The binder covers a patch of β-strands rich in aromatic residues, along with nearby histidine-bearing loops and part of a helix. This surface belongs to an AraC-type arabinose-binding/dimerisation domain-containing protein from Eurotiomycetes.

Target sequence: MTSSARAQDENLVRSWGFSTVFTWRDEPDTYYPPHSHNGLTTHLIRHGTLTIAFPKDGGAKKMYGPGSRIDVDAGQLHEVWIGYEGCEYVIGE

Starting minibinder, 71 residues: SLKEAVANVPKLSPDDLEEMKALIKDYADGDGKDPEANQRLMDFLKAKFGLEVEEKNLTNVTRYFIRAIFQ

In silico complex, binder last:
Amino acid sequence: MTSSARAQDENLVRSWGFSTVFTWRDEPDTYYPPHSHNGLTTHLIRHGTLTIAFPKDGGAKKMYGPGSRIDVDAGQLHEVWIGYEGCEYVIGE
Amino acid sequence: SLKEAVANVPKLSPDDLEEMKALIKDYADGDGKDPEANQRLMDFLKAKFGLEVEEKNLTNVTRYFIRAIFQ
């Protein structure tokens, strides 16, 4: 476990102003149908890939890999596909 | 049920929602290996939603709540 790299990524997300910050991992090929939530959230990809689409903003799918920051605004409808290796990312809320 | 519990997350009081977020963070920080963090989350799920979740299933159950709150 490379705790310093994970801790550095969590500190980075915290420095962006998010108060609840933790690392999560989804299993390979996990699918999240269109959904939304009340708060602004960020996702900093550490490993694997995550593809996201915003149906009300054209719906184009875009795949993100390590180092990418993905923000979802409060109430923003989004759809998510987790890559074949899974995806580990830092959540900030 | 799990589906019903997840649907009720928006109805939690502000204090309960903040507690839930903190419990989920503590669970995630321990990578499912911190027995005290695990137990506190399991106790919360039982108290607030009536969900009796075995520790071996906690990650799968928590994923649904993370989707509703953070994703």

All structures here are computer models, and every effect on binding is predicted from them rather than measured. Substitutions are always in the binder, and each design is compared with its parent, the best design so far.

## Design 1

Q: Asp31 forms a salt bridge with target Arg6, and Ile66 rests on target Phe22 and Trp24. What do Asp31→Ala and Ile66→Thr do?

A: The calculation disfavors them. The bridge disappears, as does Ala28's backbone hydrogen bond to Arg6. Thr66 keeps only Trp24, which binder Thr59 no longer touches. Either substitution could be responsible.

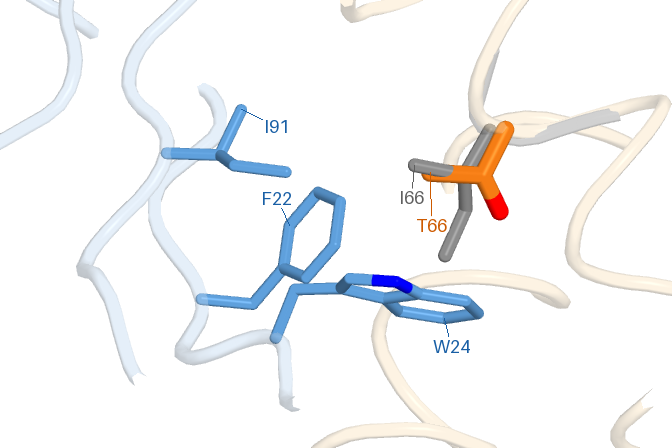
Ile66→Thr beside Phe22, Trp24 and Ile91, with the old side chain gray, the new orange and target residues blue. In every panel, a dashed line is a polar contact in that particular model; the text follows the consensus of the predictions, so the two can differ.

## Design 2

Q: In helix 2, Lys25 touches target Phe22 near Arg14, and Tyr27 touches target Trp24. How do Lys25→Arg and Tyr27→Phe fare?

A: The pair is favored and carried forward. Both packing contacts persist, and the close approach to positive Arg14 disappears. Reduced repulsion may help, but neither substitution is tested alone.

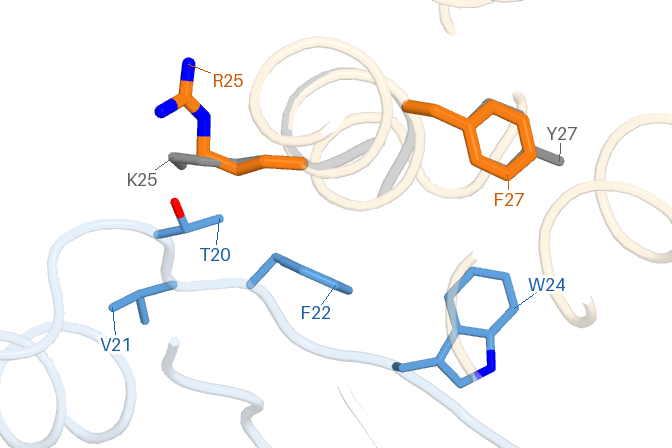
Lys25→Arg and Tyr27→Phe with target Phe22 and Trp24.

## Design 3

Q: Phe70, in helix 4, nestles against target Thr20, Phe22, Ile91 and Glu93. What follows from Phe70→Tyr?

A: It is strongly disfavored, and no reliable pose emerges. The site probably cannot accommodate the added hydroxyl.

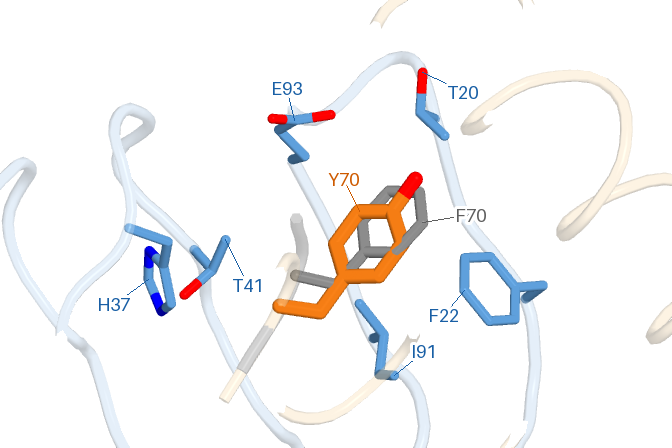
Phe70→Tyr among target Thr20, Phe22, Ile91 and Glu93.

## Design 4

Q: In helix 4, Thr59 contacts target Trp24, and Arg67 target Tyr32 and His35. What about Thr59→Met with Arg67→Leu?

A: The calculation is essentially indifferent, so the parent stays. Both replacements keep the same partners, suggesting that position 67 can pack without a charge.

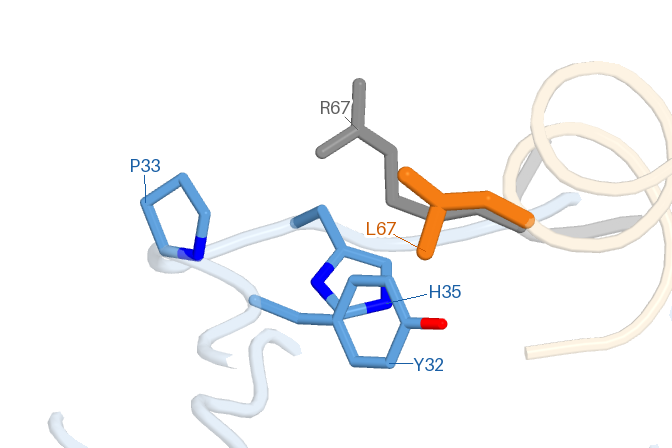
Arg67→Leu beside target Tyr32 and His35.

## Design 5

Q: Binder Arg25 lies against target Phe22. How does Arg25→Tyr compare?

A: The calculation strongly disfavors it and cannot place the binder confidently. A bulky, rigid ring may fit poorly here.

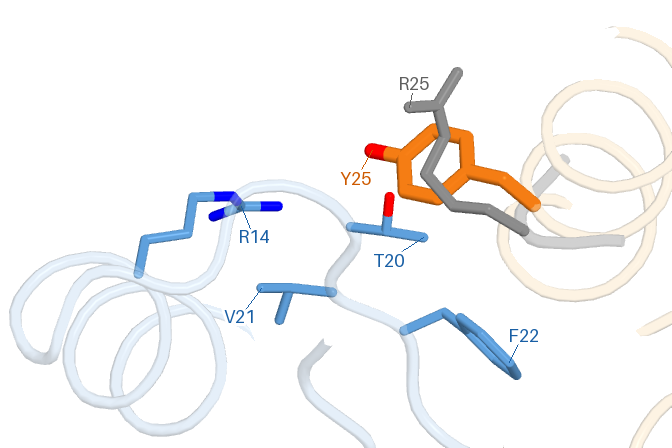
Arg25→Tyr near target Arg14, Val21 and Phe22.

## Design 6

Q: Ala28 touches target Phe22 and Trp24, while terminal Gln71 hydrogen-bonds to target Tyr32 and Tyr89. What happens with Ala28→Phe and Gln71→Leu?

A: This design is heavily disfavored, and its pose is uncertain. Crowding at 28 or loss of the amide's hydrogen bonds could explain it.

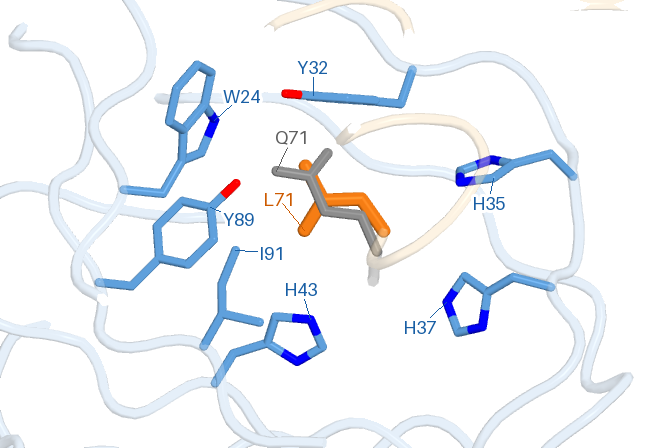
Gln71→Leu among target Tyr32, His35, His37 and Tyr89.

## Design 7

Q: Ile24 and Phe70 meet target Phe22 from different helices. What do Ile24→Tyr and Phe70→Thr bring?

A: They are strongly disfavored, with no dependable pose. Enlarging one hydrophobic residue while shrinking the other plausibly disrupts packing around Phe22.

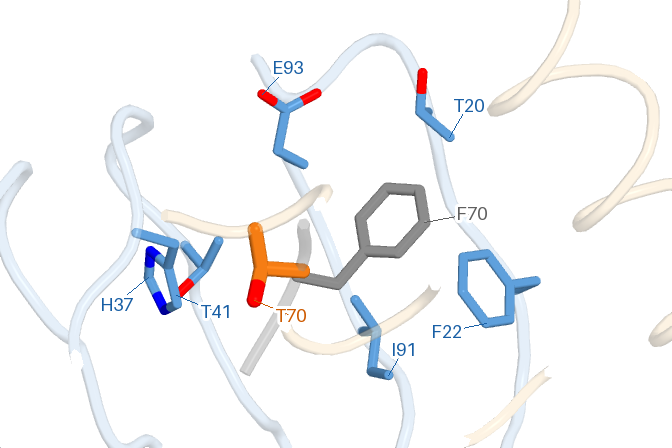
Phe70→Thr, laid onto the earlier design's pose, near target Phe22 and Ile91.

## Design 8

Q: Phe70 contacts target Phe22 and Ile91, and Gln71 reaches target Tyr32 and Tyr89. How are Phe70→Ser and Gln71→Asn judged?

A: The calculation disfavors them by a wide margin, leaving the binder's placement unresolved. Serine lacks the ring's packing surface, and the shorter amide may miss its partners.

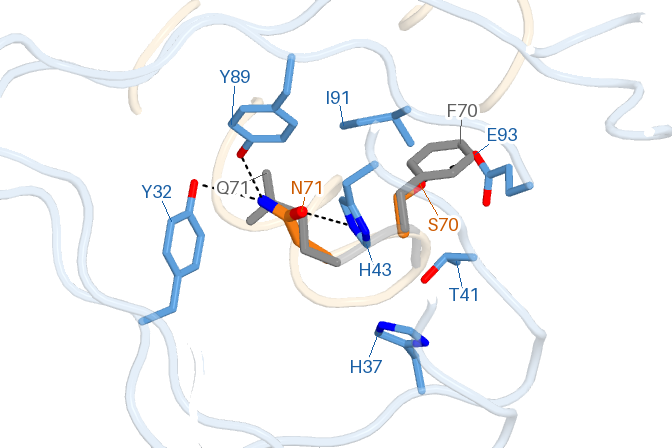
Phe70→Ser and Gln71→Asn with target Tyr32, Tyr89 and Ile91.

## Design 9

Q: In helix 2, Ile24 touches target Phe22, and Asp29 sits near the similarly charged target Glu10. What results from Ile24→Leu and Asp29→Gln?

A: The pair is strongly disfavored. Leu24 makes no lasting contact, Gln29 only grazes the target, and Thr59 leaves target Trp24. Lost packing may outweigh any relief of repulsion.

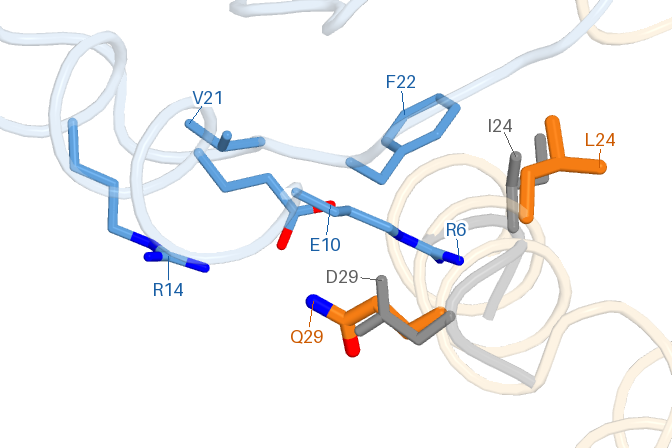
Ile24→Leu and Asp29→Gln near target Arg6, Glu10 and Phe22.

## Design 10

Q: Ala28 sits against target Phe22 and Trp24, and Arg67 against target Tyr32 and His35. What about Ala28→Leu with Arg67→Thr?

A: Together they are heavily disfavored, yielding no trustworthy pose. Leucine may be too large for alanine's space, though threonine could also contribute.

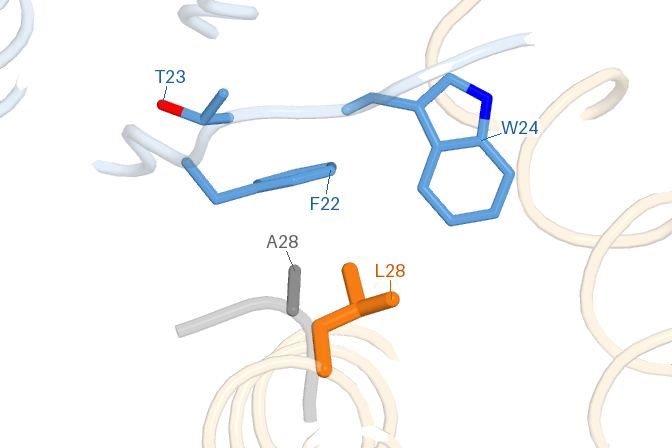
Ala28→Leu beside target Phe22, Thr23 and Trp24.

## Design 11

Q: Binder Arg25 contacts target Phe22, and Arg63 forms a salt bridge with target Asp26. How do Arg25→Glu and Arg63→Val fare?

A: The calculation strongly disfavors them. Glu25 contacts target Thr20, Val21 and Phe22 and hydrogen-bonds to Val21's backbone, while Val63 meets target Trp24. The lost bridge or the more negative charge may outweigh these additions.

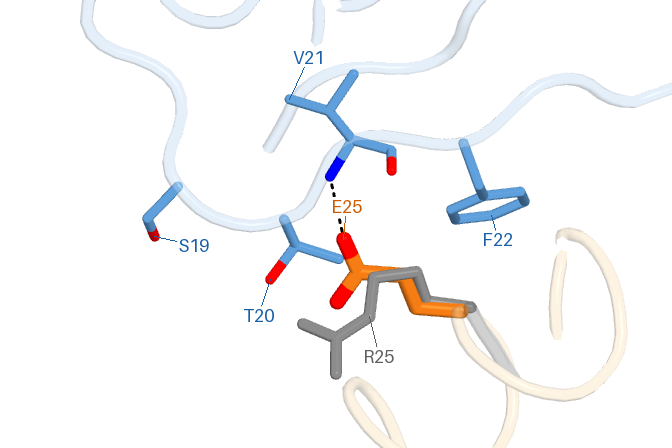
Arg25→Glu alongside target Thr20, Val21 and Phe22.

## Design 12

Q: Arg67 rests on target Tyr32 and His35. What does Arg67→Asn do alone?

A: It is favored by the calculation and becomes the parent. Asn67 keeps both contacts and adds a hydrogen bond to His35, a plausible source of the gain.

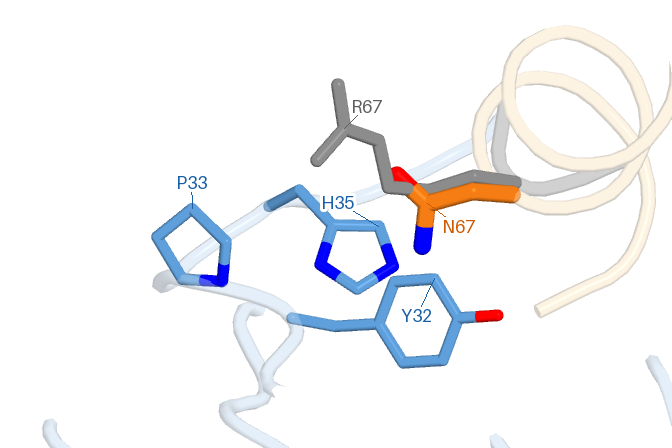
Arg67→Asn beside target Tyr32 and His35.

## Design 13

Q: Ile69 brushes target His37 and Thr41, while Phe70 lies against target Phe22 and Ile91. What follows from Ile69→Val and Phe70→Gln?

A: The design is strongly disfavored and has no settled pose. A polar amide replacing the ring is the likelier cause, though it is not isolated.

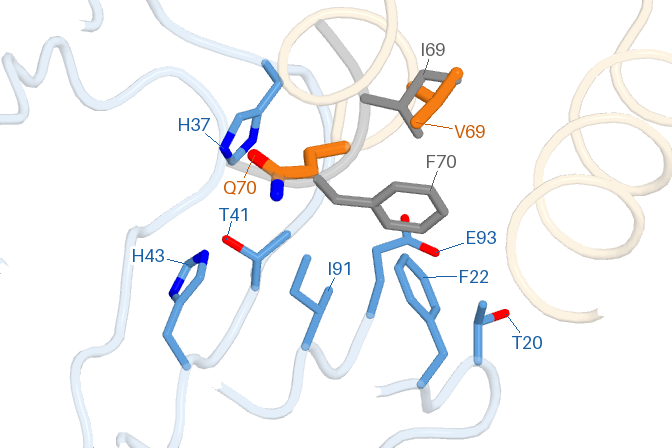
Ile69→Val and Phe70→Gln, laid onto the earlier design's pose, near target Phe22, His37 and Ile91.

## Design 14

Q: Ala28's backbone and the side chain of loop residue Asp31 both engage target Arg6. How do Ala28→Met and Asp31→Glu compare?

A: They are heavily disfavored, and the binder cannot be placed reliably. Glutamate preserves the charge, so suspicion falls more on methionine crowding target Phe22 and Trp24.

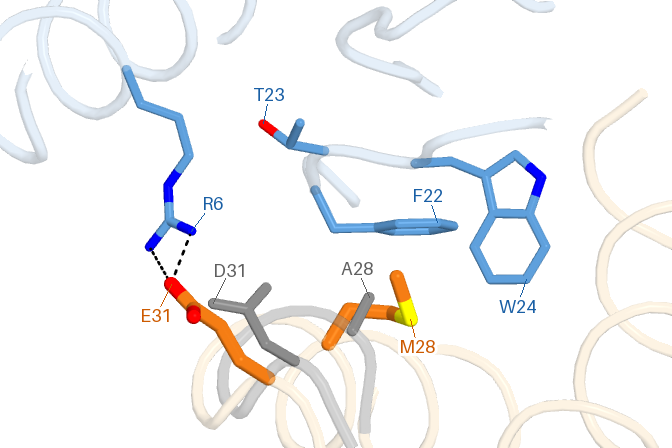
Ala28→Met and Asp31→Glu with target Arg6, Phe22 and Trp24.

## Design 15

Q: Lys46, in helix 3, has no consistent target contact, while Asn67 touches target Tyr32 and hydrogen-bonds to His35. What do Lys46→Arg and Asn67→Met bring?

A: The calculation strongly favors them, and both are carried forward. Met67 packs against Tyr32 and His35, whereas Arg46 remains unengaged. Asn67's hydrogen bond is lost, along with Gln71's to target Tyr32 and Ala28's contact with target Trp24. Flexible, sulfur-bearing methionine may fit the two rings especially well, although the contacts alone do not explain the gain and Arg46 may contribute.

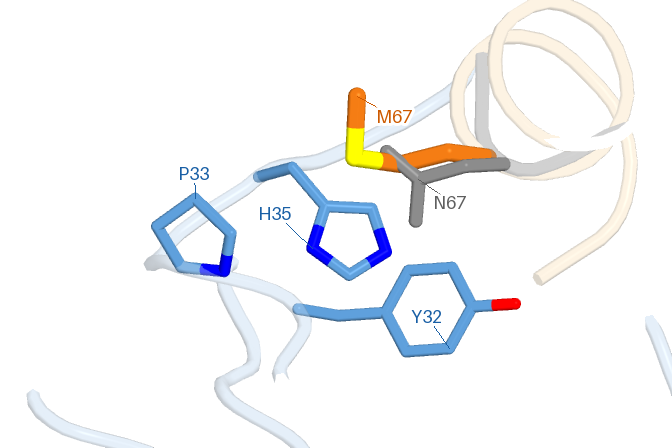
Asn67→Met beside target Tyr32, Pro33 and His35.

## Design 16

Q: Binder Arg25 touches target Phe22, and Arg46 has no regular target partner. What about Arg25→Lys with Arg46→Phe?

A: The pair is neither favored nor disfavored, so the parent remains. Lys25 keeps Phe22 and hydrogen-bonds to target Val21's backbone, perhaps offsetting repulsion from target Arg14. Phe46 finds no lasting contact.

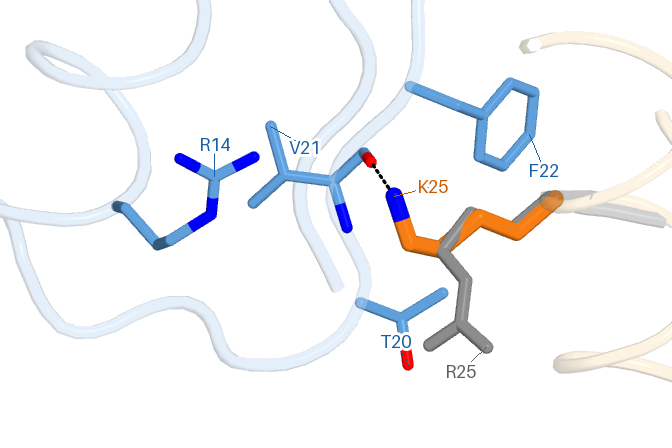
Arg25→Lys near target Arg14, Val21 and Phe22.

## Design 17

Q: Thr59 touches target Trp24, while Phe70 combines ring packing with backbone hydrogen bonds to target Thr41 and His43. What happens with Thr59→Asp and Phe70→Val?

A: This combination is strongly disfavored. Asp59 only skims Trp24. Val70 retains target Phe22, Ile91 and Glu93 but loses Thr20 and both hydrogen bonds, suggesting that the ring helps position the backbone.

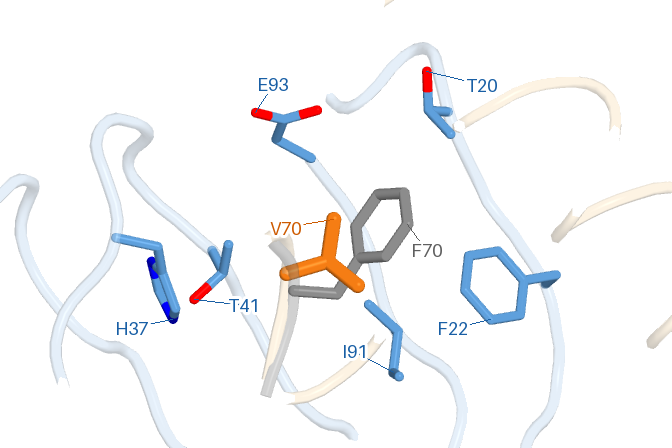
Phe70→Val among target Thr20, Phe22, Thr41 and Ile91.

## Design 18

Q: Binder Arg25 and Phe27 contact target Phe22 and Trp24, respectively. How are Arg25→Val and Phe27→Tyr judged?

A: The calculation rates them about level with the parent, which is kept. Both contacts survive, although Lys21 stops packing against target Glu93. Position 25 apparently does not require a positive charge.

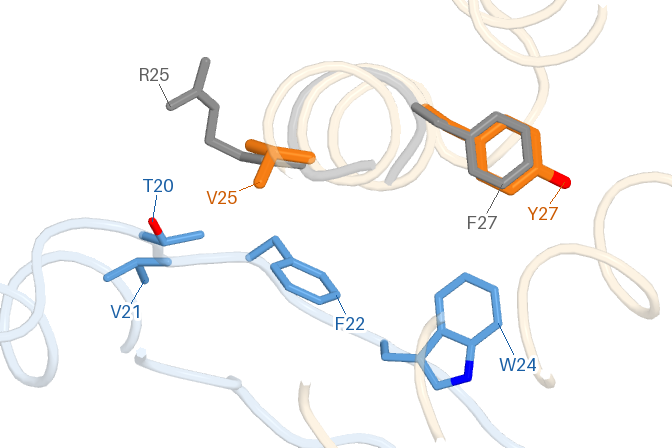
Arg25→Val and Phe27→Tyr with target Phe22 and Trp24.

## What the target wants

Design 15 is the best overall, carrying Lys25→Arg, Tyr27→Phe, Lys46→Arg and Arg67→Met relative to the start. It is strongly favored over the starting binder, and its interface is confidently predicted.

Final sequence: SLKEAVANVPKLSPDDLEEMKALIRDFADGDGKDPEANQRLMDFLRAKFGLEVEEKNLTNVTRYFIMAIFQ

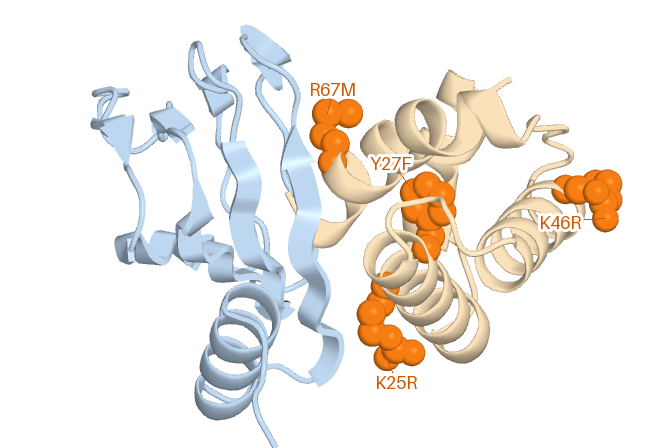
The final complex, with the target pale blue, the binder pale orange and side chains differing from the start as orange spheres.

The predictions favor close hydrophobic packing from helices 2 and 4, with Ile24, Phe27, a small Ala28 and Ile66 covering target Phe22 and Trp24. They favor phenylalanine at 70, where even tyrosine is strongly disfavored. Against target Tyr32 and His35, the preferred designs have an uncharged residue at 67: asparagine or, in the best, methionine.

Around this core, the best design keeps salt bridges from Lys21 to target Glu93 and from Asp31 to target Arg6, plus Gln71's hydrogen bond to target Tyr89. Binder position 25 accepts arginine, lysine or valine, and 27 accepts phenylalanine or tyrosine.

The predictions argue against replacing Phe70 or putting tyrosine at 25. With less certainty, because these substitutions come in pairs, they also discourage enlarging Ala28, altering Ile24 or Gln71, making 66 polar, and placing acidic residues at 25 or 59.